The target is the conjugal transfer protein TraR from Pseudoalteromonas.

Target sequence: MHHQKILNDEIAQVKLHILTMLSQSAYPAHQHLIKILNSTANNEWLDCAAQKLGPEYALLINRMTKLEAAVSQIEIGQYGYCCDCEEKISAKLLEQDPAIQRCTKCAS

Starting antibody Fv, with heavy (HC) and light (LC) chains each numbered sequentially: VH: QVQLQQSGAELVKPGASVKISCKASGVDLIKKAVNWVKQRPGKGLEWIGQIVILNGMTNYNGKFKGKATLTADKSSSTAYMQLSSLSSEDSAVYFCARMPPKYSDDQKGYWGQGTSVTVSS VL: DIQMTQTTSSLSASLGDRVTISCRASQDIEKYLNWYQQKPDGTVKLLIYYASSLHSGVPSRFSGSGSGTDYSLTISNLEQEDIATYFCQQYGGRVWTFGGGTKLEIK

The predicted pose of the binder on its target:
């Protein structure tokens, strides 16, 4: 029940982080990107951001990608299972990173 | 109102393939899974699998791997199921449905009207 | 796979009756269980999700209960429109499965 709420809250926080970084930039091109991103549909937002943002945003884009994948895993009943071996991921790991994709064994 | 509109009935020969469509309207199901369910006459319901329209991510009942192939078209909000190498055991009504998964914020369920597939020699 | 058993395949009752339909899972499904109604014309509706939560638009005479492996659907004050087949479905595992169904007829 709470897992999708946690994922959606972090998605919103990462989006806000990206927009805040753009708004604090002195470059007029970054203010234009804010307008583009704010007018982009939710189902296209991540693809648009990944295409248009520079490498200084790569960690935030990677985090968004993992979060969106986790939300999709909820929808198909696969959330909380390792994407490689299909065994349950421990509750401790899911608490530490709710977007984790692999168990400890497969992550190495 | 939310609707899942399925394509019409199919009469096909053994060995052929068929592709059934399921189009969502009245709700944004792009990020949601569409489930497929089989019902033979006088029989129970069997879950075939599911697909997320946005990205094509799937989960199959292993019983239907090799029989059913799920695809989606994001631009038209349409999910598809192809059934291959048809035999008389594939004669059934096939439903598409939103069925609430665990951990989801959205606990809504909706079913399409069903598509009858008849495999006749 | 988790097997779902509805031991009663058909049930006859009178208008105004209270009926209970049982569903058993082969292992603990932690209340991840839905109930569906299929009308004679084939249309299917979600009645109950998460074992006991009433889906929107469903009359309050429908209720669900249970935990672990044992679940039930209760229909109070039966009406003519309740003629249908009722299915339980688990979503506690990675492969989702249905019970065999219980056909309800009004005498």
């Amino acid at each position: 029940m709470h897992h999708q709420k946690i994922l959606n809250d972090e998605i919103a926080q990462v989006k806000l982080h990206i927009l805040t970084m753009l708004s604090q930039s002195a470059y007029p091109a970054h203010q234009h990107l804010i307008k583009i991103l704010n007018s982009t549909a939710n189902n296209e937002w991540l693809d648009c951001a990944a295409q248009k943002l520079g490498p200084e945003y790569a960690l935030l884009i990677n985090r968004m990608t993992k979060l969106e994948a986790a939300v999709s895993q909820i929808e198909i009943g696969q959330y909380g299972y390792c994407c490689d071996c299909e065994e349950k991921i421990s509750a401790k790991l899911l608490e530490q990173d709710p977007a984790i994709q692999r168990c400890t064994k497969c992550a190495s | 109102q939310v609707q899942l509109q399925q394509s019409g009935a199919e009469l096909v020969k053994p060995g052929a393939s068929v592709k059934i469509s399921c189009k969502a309207s009245g709700v944004d199901l792009i990020k949601k899974a569409v489930n497929w369910v089989k019902q033979r006459p006088g029989k129970g319901l069997e879950w075939i699998g599911q697909i997320v329209i946005l990205n094509g991510m799937t989960n199959y009942n292993g019983k239907f791997k090799g029989k059913a192939t799920l695809t989606a078209d994001k631009s038209s909000s349409t999910a598809y199921m192809q059934l291959s190498s048809l035999s008389s055991e594939d004669s059934a009504v096939y439903f598409c449905a939103r069925m609430p998964p665990k951990y989801s914020d959205d606990q809504k369920g909706y079913w399409g009207q069903g598509t009858s597939v008849t495999v006749s020699s | 796979d988790i097997q779902m058993t509805q031991t009663t395949s058909s049930l006859s009752a009178s208008l105004g009756d209270r009926v209970t339909i049982s569903c058993r899972a082969s292992q603990d499904i932690e209340k991840y269980l839905n109930w569906y109604q299929q009308k004679p014309d084939g249309t299917v509706k979600l009645l109950i999700y998460y074992a006991s939560s009433l889906h929107s638009g469903v009359p309050s005479r429908f209720s669900g209960s249970g935990s672990g492996t044992d679940y039930s659907l209760t229909i109070s004050n039966l009406e003519q429109e309740d003629i249908a087949t009722y299915f339980c479905q688990q979503y506690g595992g990675r492969v989702w499965t249905f019970g065999g169904g219980t056909k309800l007829e009004i005498k």

All structures and effects on binding described here are computed predictions, not measurements.

The first step, HC S104L in CDR-H3, is predicted to destabilize the complex. The serine hydrogen-bonds to Q4, in a helix near the target's N-terminus, whereas the leucine variant cannot be placed reliably on the target. Leucine is larger and has no hydroxyl, so this spot may need a small polar side chain. The starting design remains the current lead.

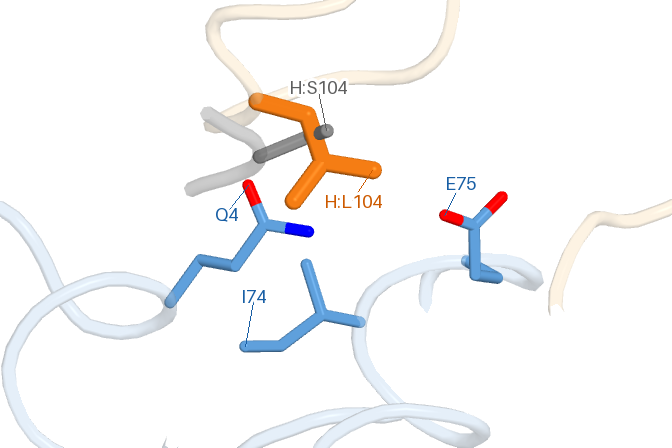
HC S104L near target Q4, I74 and E75, with the old side chain in gray, the new one in orange and target residues in blue. In every panel, a dashed line is a polar contact in that particular model; the description keeps to bonds found in a majority of the models.

With HC Y103G, one position earlier, predicted binding is improved. The tyrosine rests against target H3, I74 and Y79 and shares a backbone hydrogen bond with target Q4. Glycine only grazes target M1, Q4 and I74, but neighboring HC S104 gains a hydrogen bond to target E75. The loop may now settle in a way that outweighs the lost packing. This variant becomes the current lead.

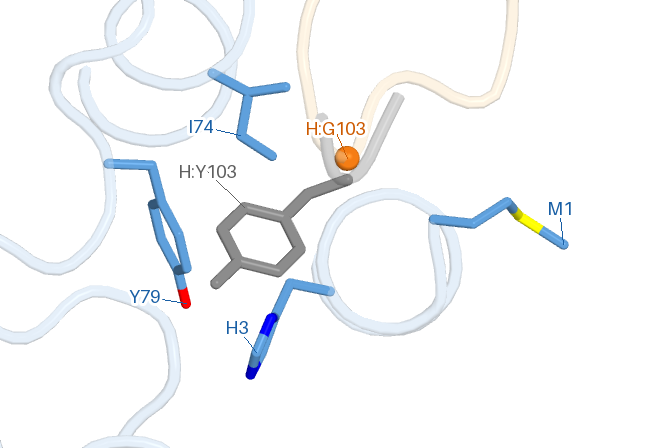
HC Y103G beside target M1, H3, I74 and Y79.

HC S104K reduces predicted binding. In the current lead, the serine hydrogen-bonds to both Q4 and E75 of the target; lysine merely brushes Q4. HC D105 also loses its hold on Q4, and HC K31 its salt bridge with target E68. A positive charge near a glutamate might look attractive, but the long side chain seems to unsettle the interface. Serine stays.

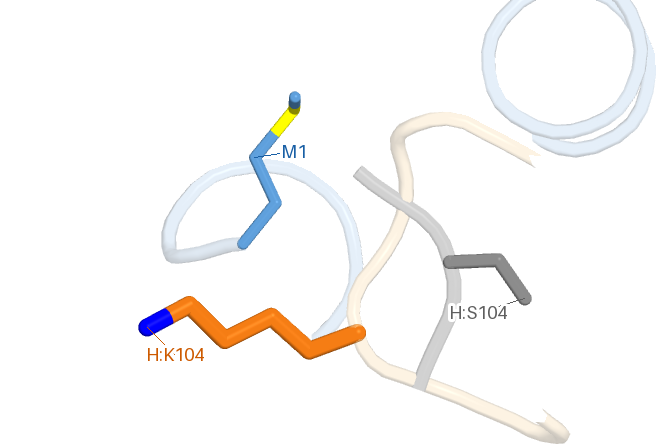
HC S104K near target M1, with the old binder superimposed on the new pose.

Pairing HC N55D in CDR-H2 with LC R94N in CDR-L3 leaves predicted binding essentially unchanged. Aspartate preserves the asparagine's hydrogen bond to target S72. LC N94 makes no lasting contact, giving up the arginine's packing against target Y81 and salt bridge with target E86. Those loop contacts may be dispensable, although the two mutations could be offsetting each other. Neither is kept.

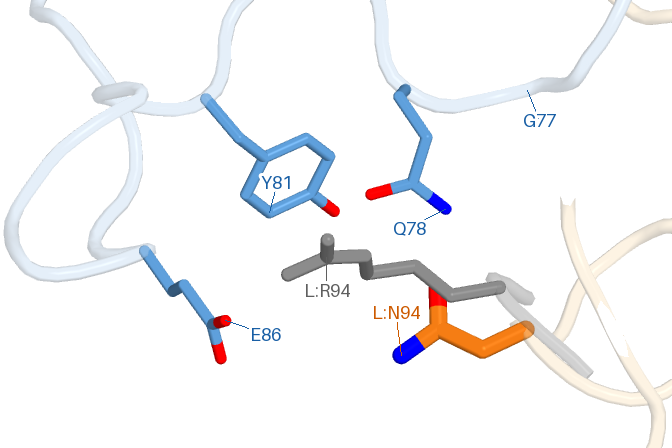
LC R94N near target G77, Q78, Y81 and E86.

The next step combines HC G103Y and HC K108D, both in CDR-H3, and is predicted to destabilize the complex severely. No dependable binding arrangement emerges. Restoring the tyrosine undoes the earlier gain, while K108, which has no regular contact with the target, could matter through loop shape or overall charge. The share due to the charge reversal is unclear, and both mutations are dropped.

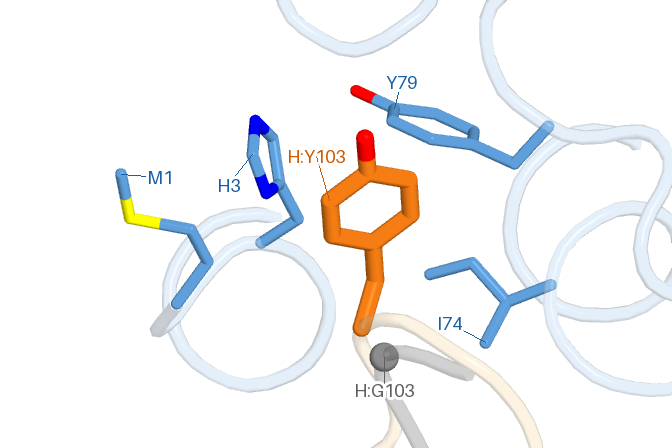
HC G103Y beside target M1, H3, I74 and Y79.

For HC K31Y in CDR-H1, predicted binding is reduced. Tyrosine trades the lysine's salt bridge with target E68 for packing and backbone hydrogen bonds at target loop residues N42 and N43. Meanwhile, HC K32 and A33 lose their contacts with target E75, and HC D105 its hydrogen bond to target N8. The new loop contacts apparently cannot repay these losses on the helices, so lysine is retained.

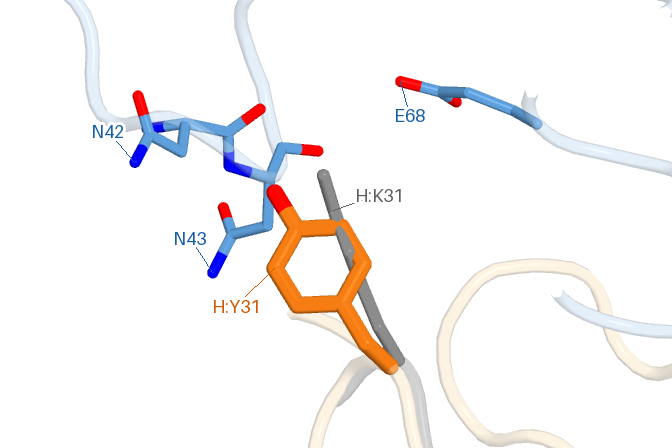
HC K31Y among target N42, N43 and E68.

HC G103L is predicted to destabilize the complex. Glycine's light touch on target M1, Q4 and I74 might suggest a gap worth filling, yet with leucine the antibody's position becomes uncertain. A greasy side chain may disturb the loop conformation that glycine allows. The current lead stands.

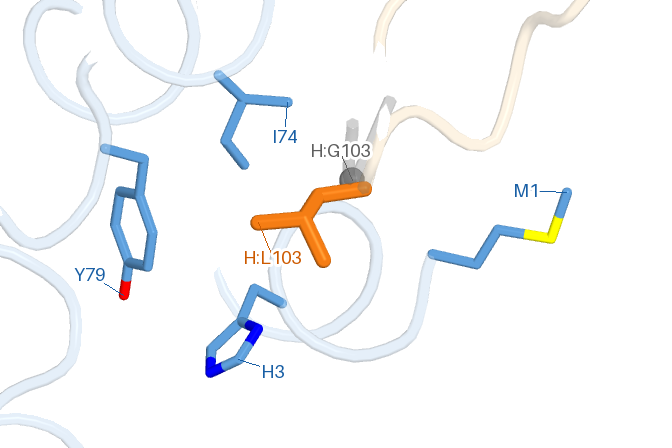
HC G103L beside target M1, H3, I74 and Y79.

Also in CDR-H3, HC P101N brings a large reduction in predicted binding. Proline lies against target E75, and the asparagine variant has no well-defined bound structure. Because proline's ring restricts the backbone, it probably shapes the loop as well as supplying a contact surface. It stays in place.

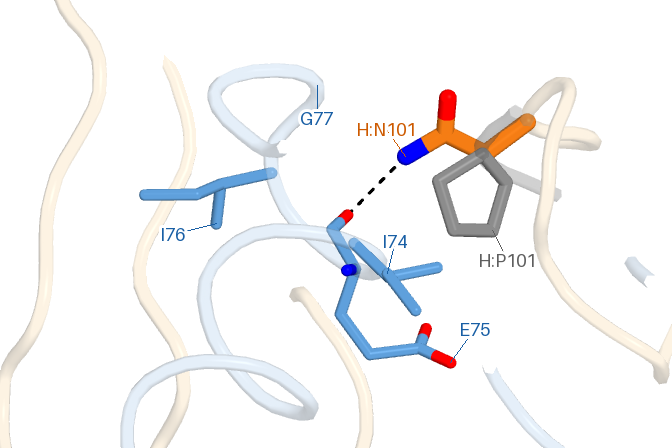
HC P101N near target I74, E75, I76 and G77.

Together, HC K31R in CDR-H1 and HC L54Y in CDR-H2 are predicted to stabilize the complex. Arginine keeps the salt bridge with target E68 and adds a hydrogen bond to the backbone of target N42. Where leucine scarcely reaches target N43, tyrosine lies against N43 and E68 and hydrogen-bonds to the latter. The glutamate now has two complementary partners, though the gain cannot be assigned to either mutation alone. Both enter the current lead.

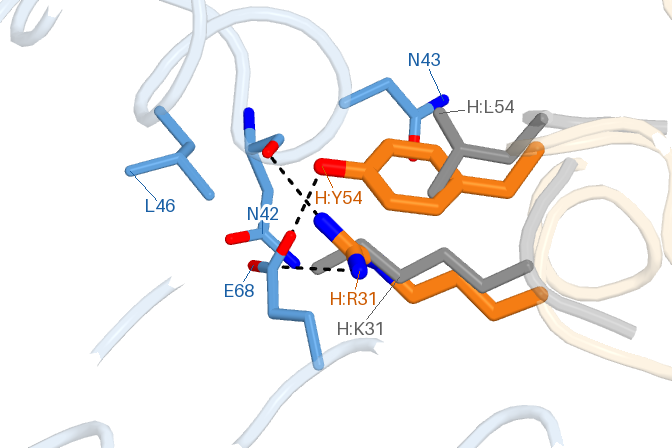
HC K31R and HC L54Y with target N42, N43, L46 and E68.

Predicted binding falls sharply with HC G103F. Glycine's faint contacts with target Q4 and I74 give way to a complex that cannot be modelled with any certainty. This echoes the tyrosine and leucine results and suggests that hydrophobic bulk is unwelcome here. Glycine is kept.

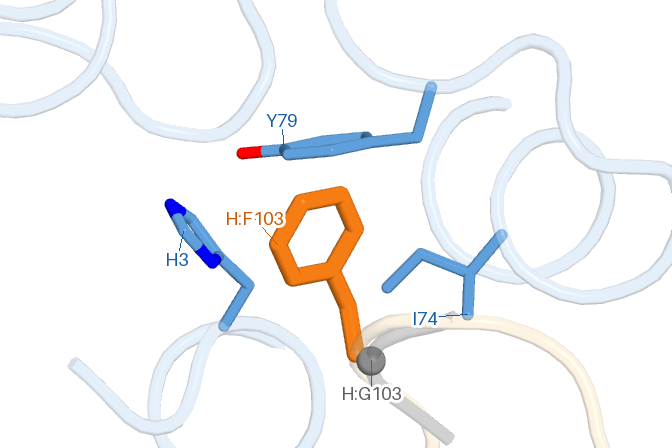
HC G103F beside target H3, I74 and Y79.

HC K32L, in CDR-H1, is predicted to destabilize the complex strongly. The lysine leans against target E75, and with leucine no convincing bound position is found. Although the original contact is packing rather than a salt bridge, a long, positively charged side chain plausibly suits this acidic neighborhood better than a branched hydrocarbon. The mutation is discarded.

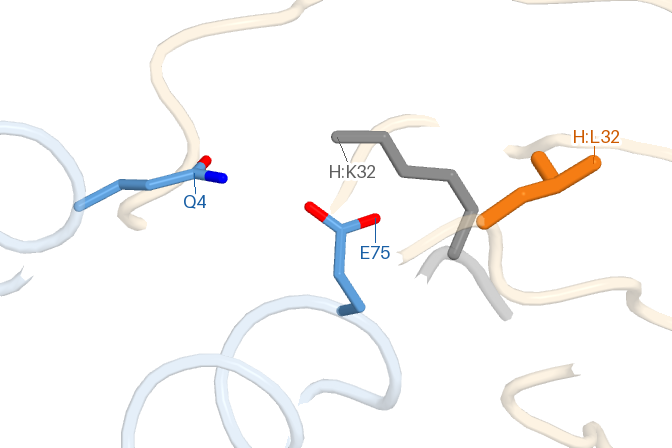
HC K32L near target Q4 and E75.

At the adjacent position, HC A33G improves predicted binding. Alanine both presses against target E75 and hydrogen-bonds to it through the backbone; glycine keeps only the hydrogen bond. No new contact explains the gain, but removing the methyl group may let the glutamate approach the backbone more comfortably. The mutation joins the current lead.

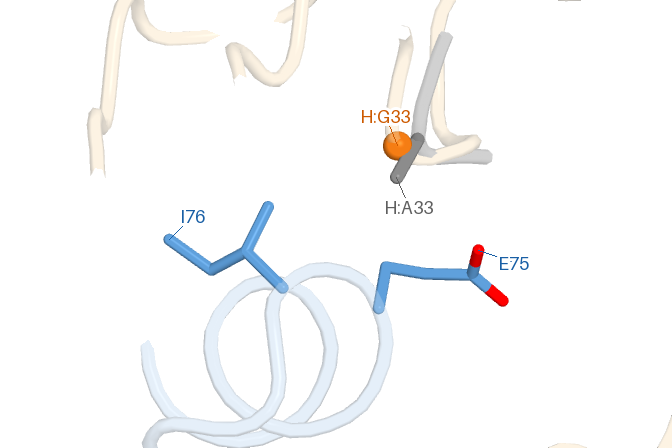
HC A33G beside target E75 and I76.

HC S104Y is predicted to destabilize the complex. Tyrosine makes many contacts, lying along target M1, Q4 and K5 and hydrogen-bonding to Q4 and N8, and HC Q50 gains a bond to the backbone of target I76. However, target E75 loses its hydrogen bonds from both HC S104 and HC G33, and the like-charged HC D105 moves close to it. HC N59 also loses its bond to target Q78. Keeping E75 well partnered appears to matter more than adding contacts, so serine remains.

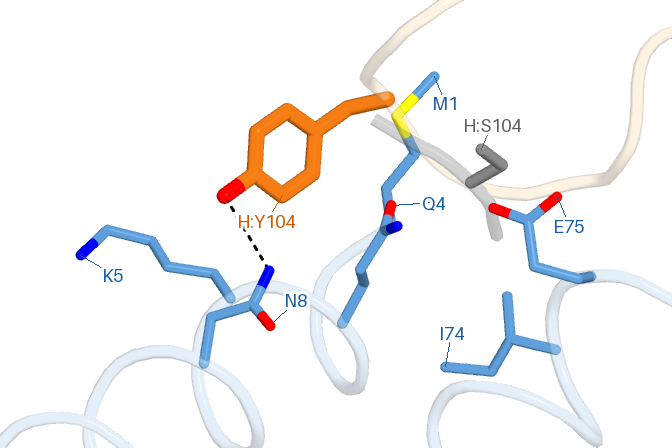
HC S104Y among target M1, Q4, K5, N8, I74 and E75.

With HC G103A, predicted binding is greatly reduced. Like glycine, alanine only skims target Q4 and I74, now along with M1, but the backbone hydrogen bond from HC G33 to target E75 disappears. The local contacts do not explain so large an effect; a small shift in CDR-H3 may be transmitted to the E75 site. The current lead is unaltered.

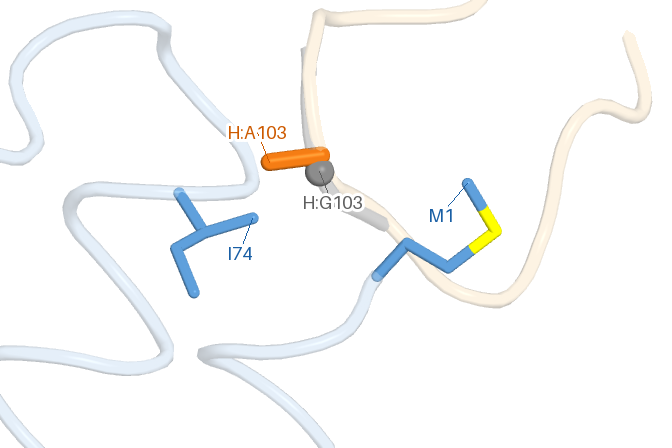
HC G103A near target M1 and I74.

HC G103D leaves predicted binding about the same. Aspartate makes more contacts than glycine, hydrogen-bonding to target H3, nestling against H3 and I74, and forming a backbone hydrogen bond with target Q4. Size alone therefore cannot explain this position's preferences. These polar bonds may just repay the cost of giving up glycine's flexibility. With no net gain, glycine stays.

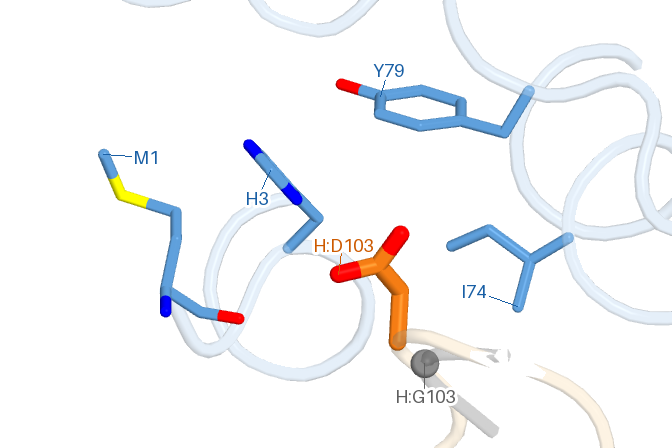
HC G103D beside target M1, H3, I74 and Y79.

Introducing HC I51P in CDR-H2 along with HC G103W is predicted to destabilize the complex greatly. The original residues make only marginal contacts, I51 with target I76 and G103 with target Q4 and I74, and the double mutant yields no trustworthy bound structure. Proline could distort the base of CDR-H2, and tryptophan resembles the other aromatics that fare poorly at 103. Either could be responsible, and neither is carried forward.

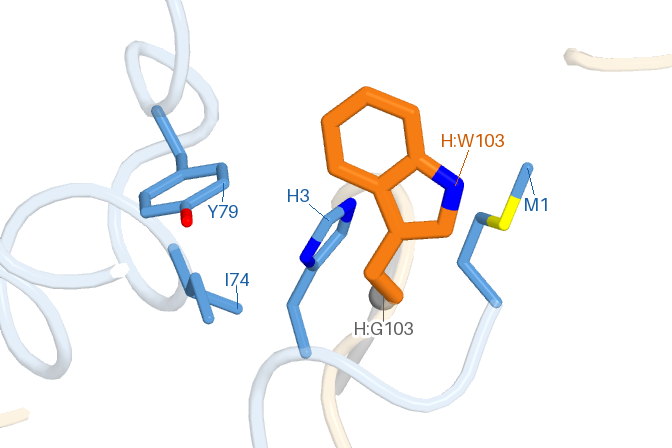
HC G103W beside target M1, H3, I74 and Y79.

HC Y54F combined with LC R94G lowers predicted binding substantially. Phenylalanine still sits against target N43 and E68 but cannot hydrogen-bond to E68, while glycine gives up the arginine's contacts with target Y81 and E86. Hydrogen bonds from HC R31 to target N43 and HC N59 to target Q78 also vanish. The earlier tolerance of LC R94N casts suspicion on the missing hydroxyl, but glycine could have its own cost in CDR-L3. Both mutations are set aside.

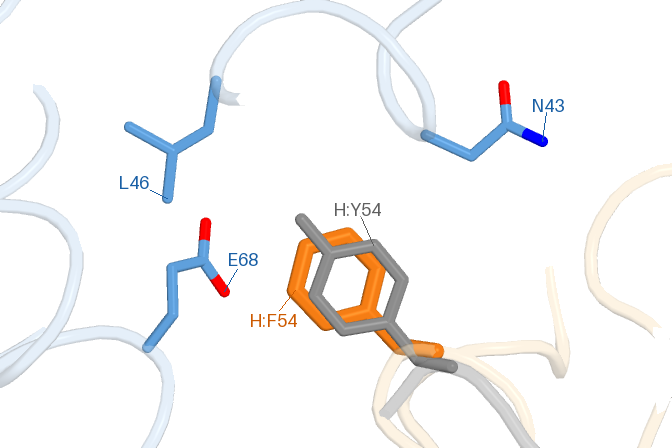
HC Y54F near target N43, L46 and E68.

On its own, HC Y54N is predicted to destabilize the complex markedly. The shorter asparagine hardly reaches target N43 and loses both the packing and the hydrogen bond at target E68. HC R31 again loses its bond to N43. Polarity alone seems insufficient: tyrosine offers a broad ring and holds its hydroxyl far enough out to meet the glutamate. Tyrosine is retained.

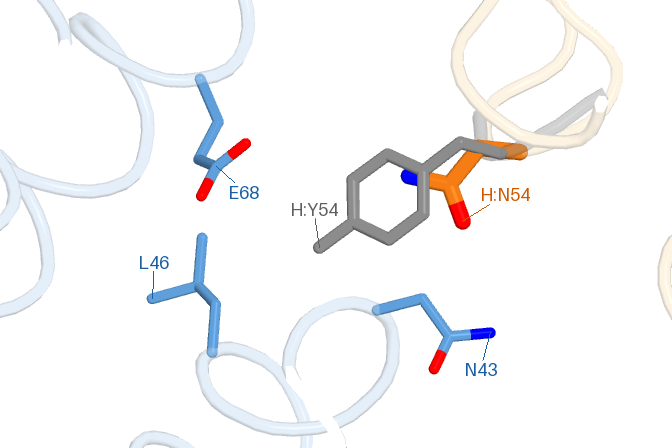
HC Y54N near target N43, L46 and E68.

The best design overall carries HC K31R, A33G, L54Y and Y103G, with the LC unchanged. Its predicted binding is greatly improved over the start, and its interface is modelled with confidence.

Final sequence: VH: QVQLQQSGAELVKPGASVKISCKASGVDLIRKGVNWVKQRPGKGLEWIGQIVIYNGMTNYNGKFKGKATLTADKSSSTAYMQLSSLSSEDSAVYFCARMPPKGSDDQKGYWGQGTSVTVSS VL: DIQMTQTTSSLSASLGDRVTISCRASQDIEKYLNWYQQKPDGTVKLLIYYASSLHSGVPSRFSGSGSGTDYSLTISNLEQEDIATYFCQQYGGRVWTFGGGTKLEIK

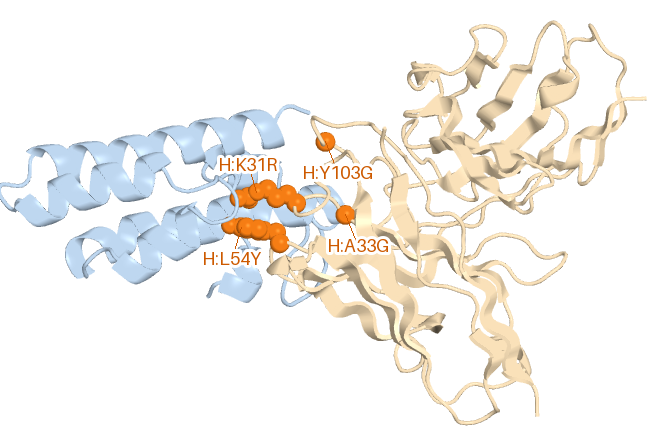
The whole final complex, with the target in pale blue, the binder in pale orange and side chains that differ from the start as orange spheres.

The predictions favor a binder built around two helical glutamates of the target, E75 and E68. E75 is best served by a salt bridge from HC R98, hydrogen bonds from the small HC S104 and the backbone of HC G33, and close packing from HC K32 and P101. Around target E68 and the N42–N43 loop, the favored pairing is a positive residue at HC 31 and tyrosine at HC 54, whose ring and hydroxyl both make contact.

Supporting contacts, mostly not varied here, include HC M57 along target A69, S72, Q73 and I76, HC N59 at target I76 and Q78, HC D105 at target Q4, and framework HC K74 paired with target D47. HC N55 bonds to target S72, as aspartate also can. The importance of LC R94 at target Y81 and E86 remains unsettled.

At HC 103 the predictions favor glycine, tolerate aspartate and disfavor hydrophobic side chains, even alanine. They also argue against enlarging HC 104, shortening HC Y54, replacing HC K32 or P101, and gaining peripheral contacts at the expense of the bonds to target E75 and E68.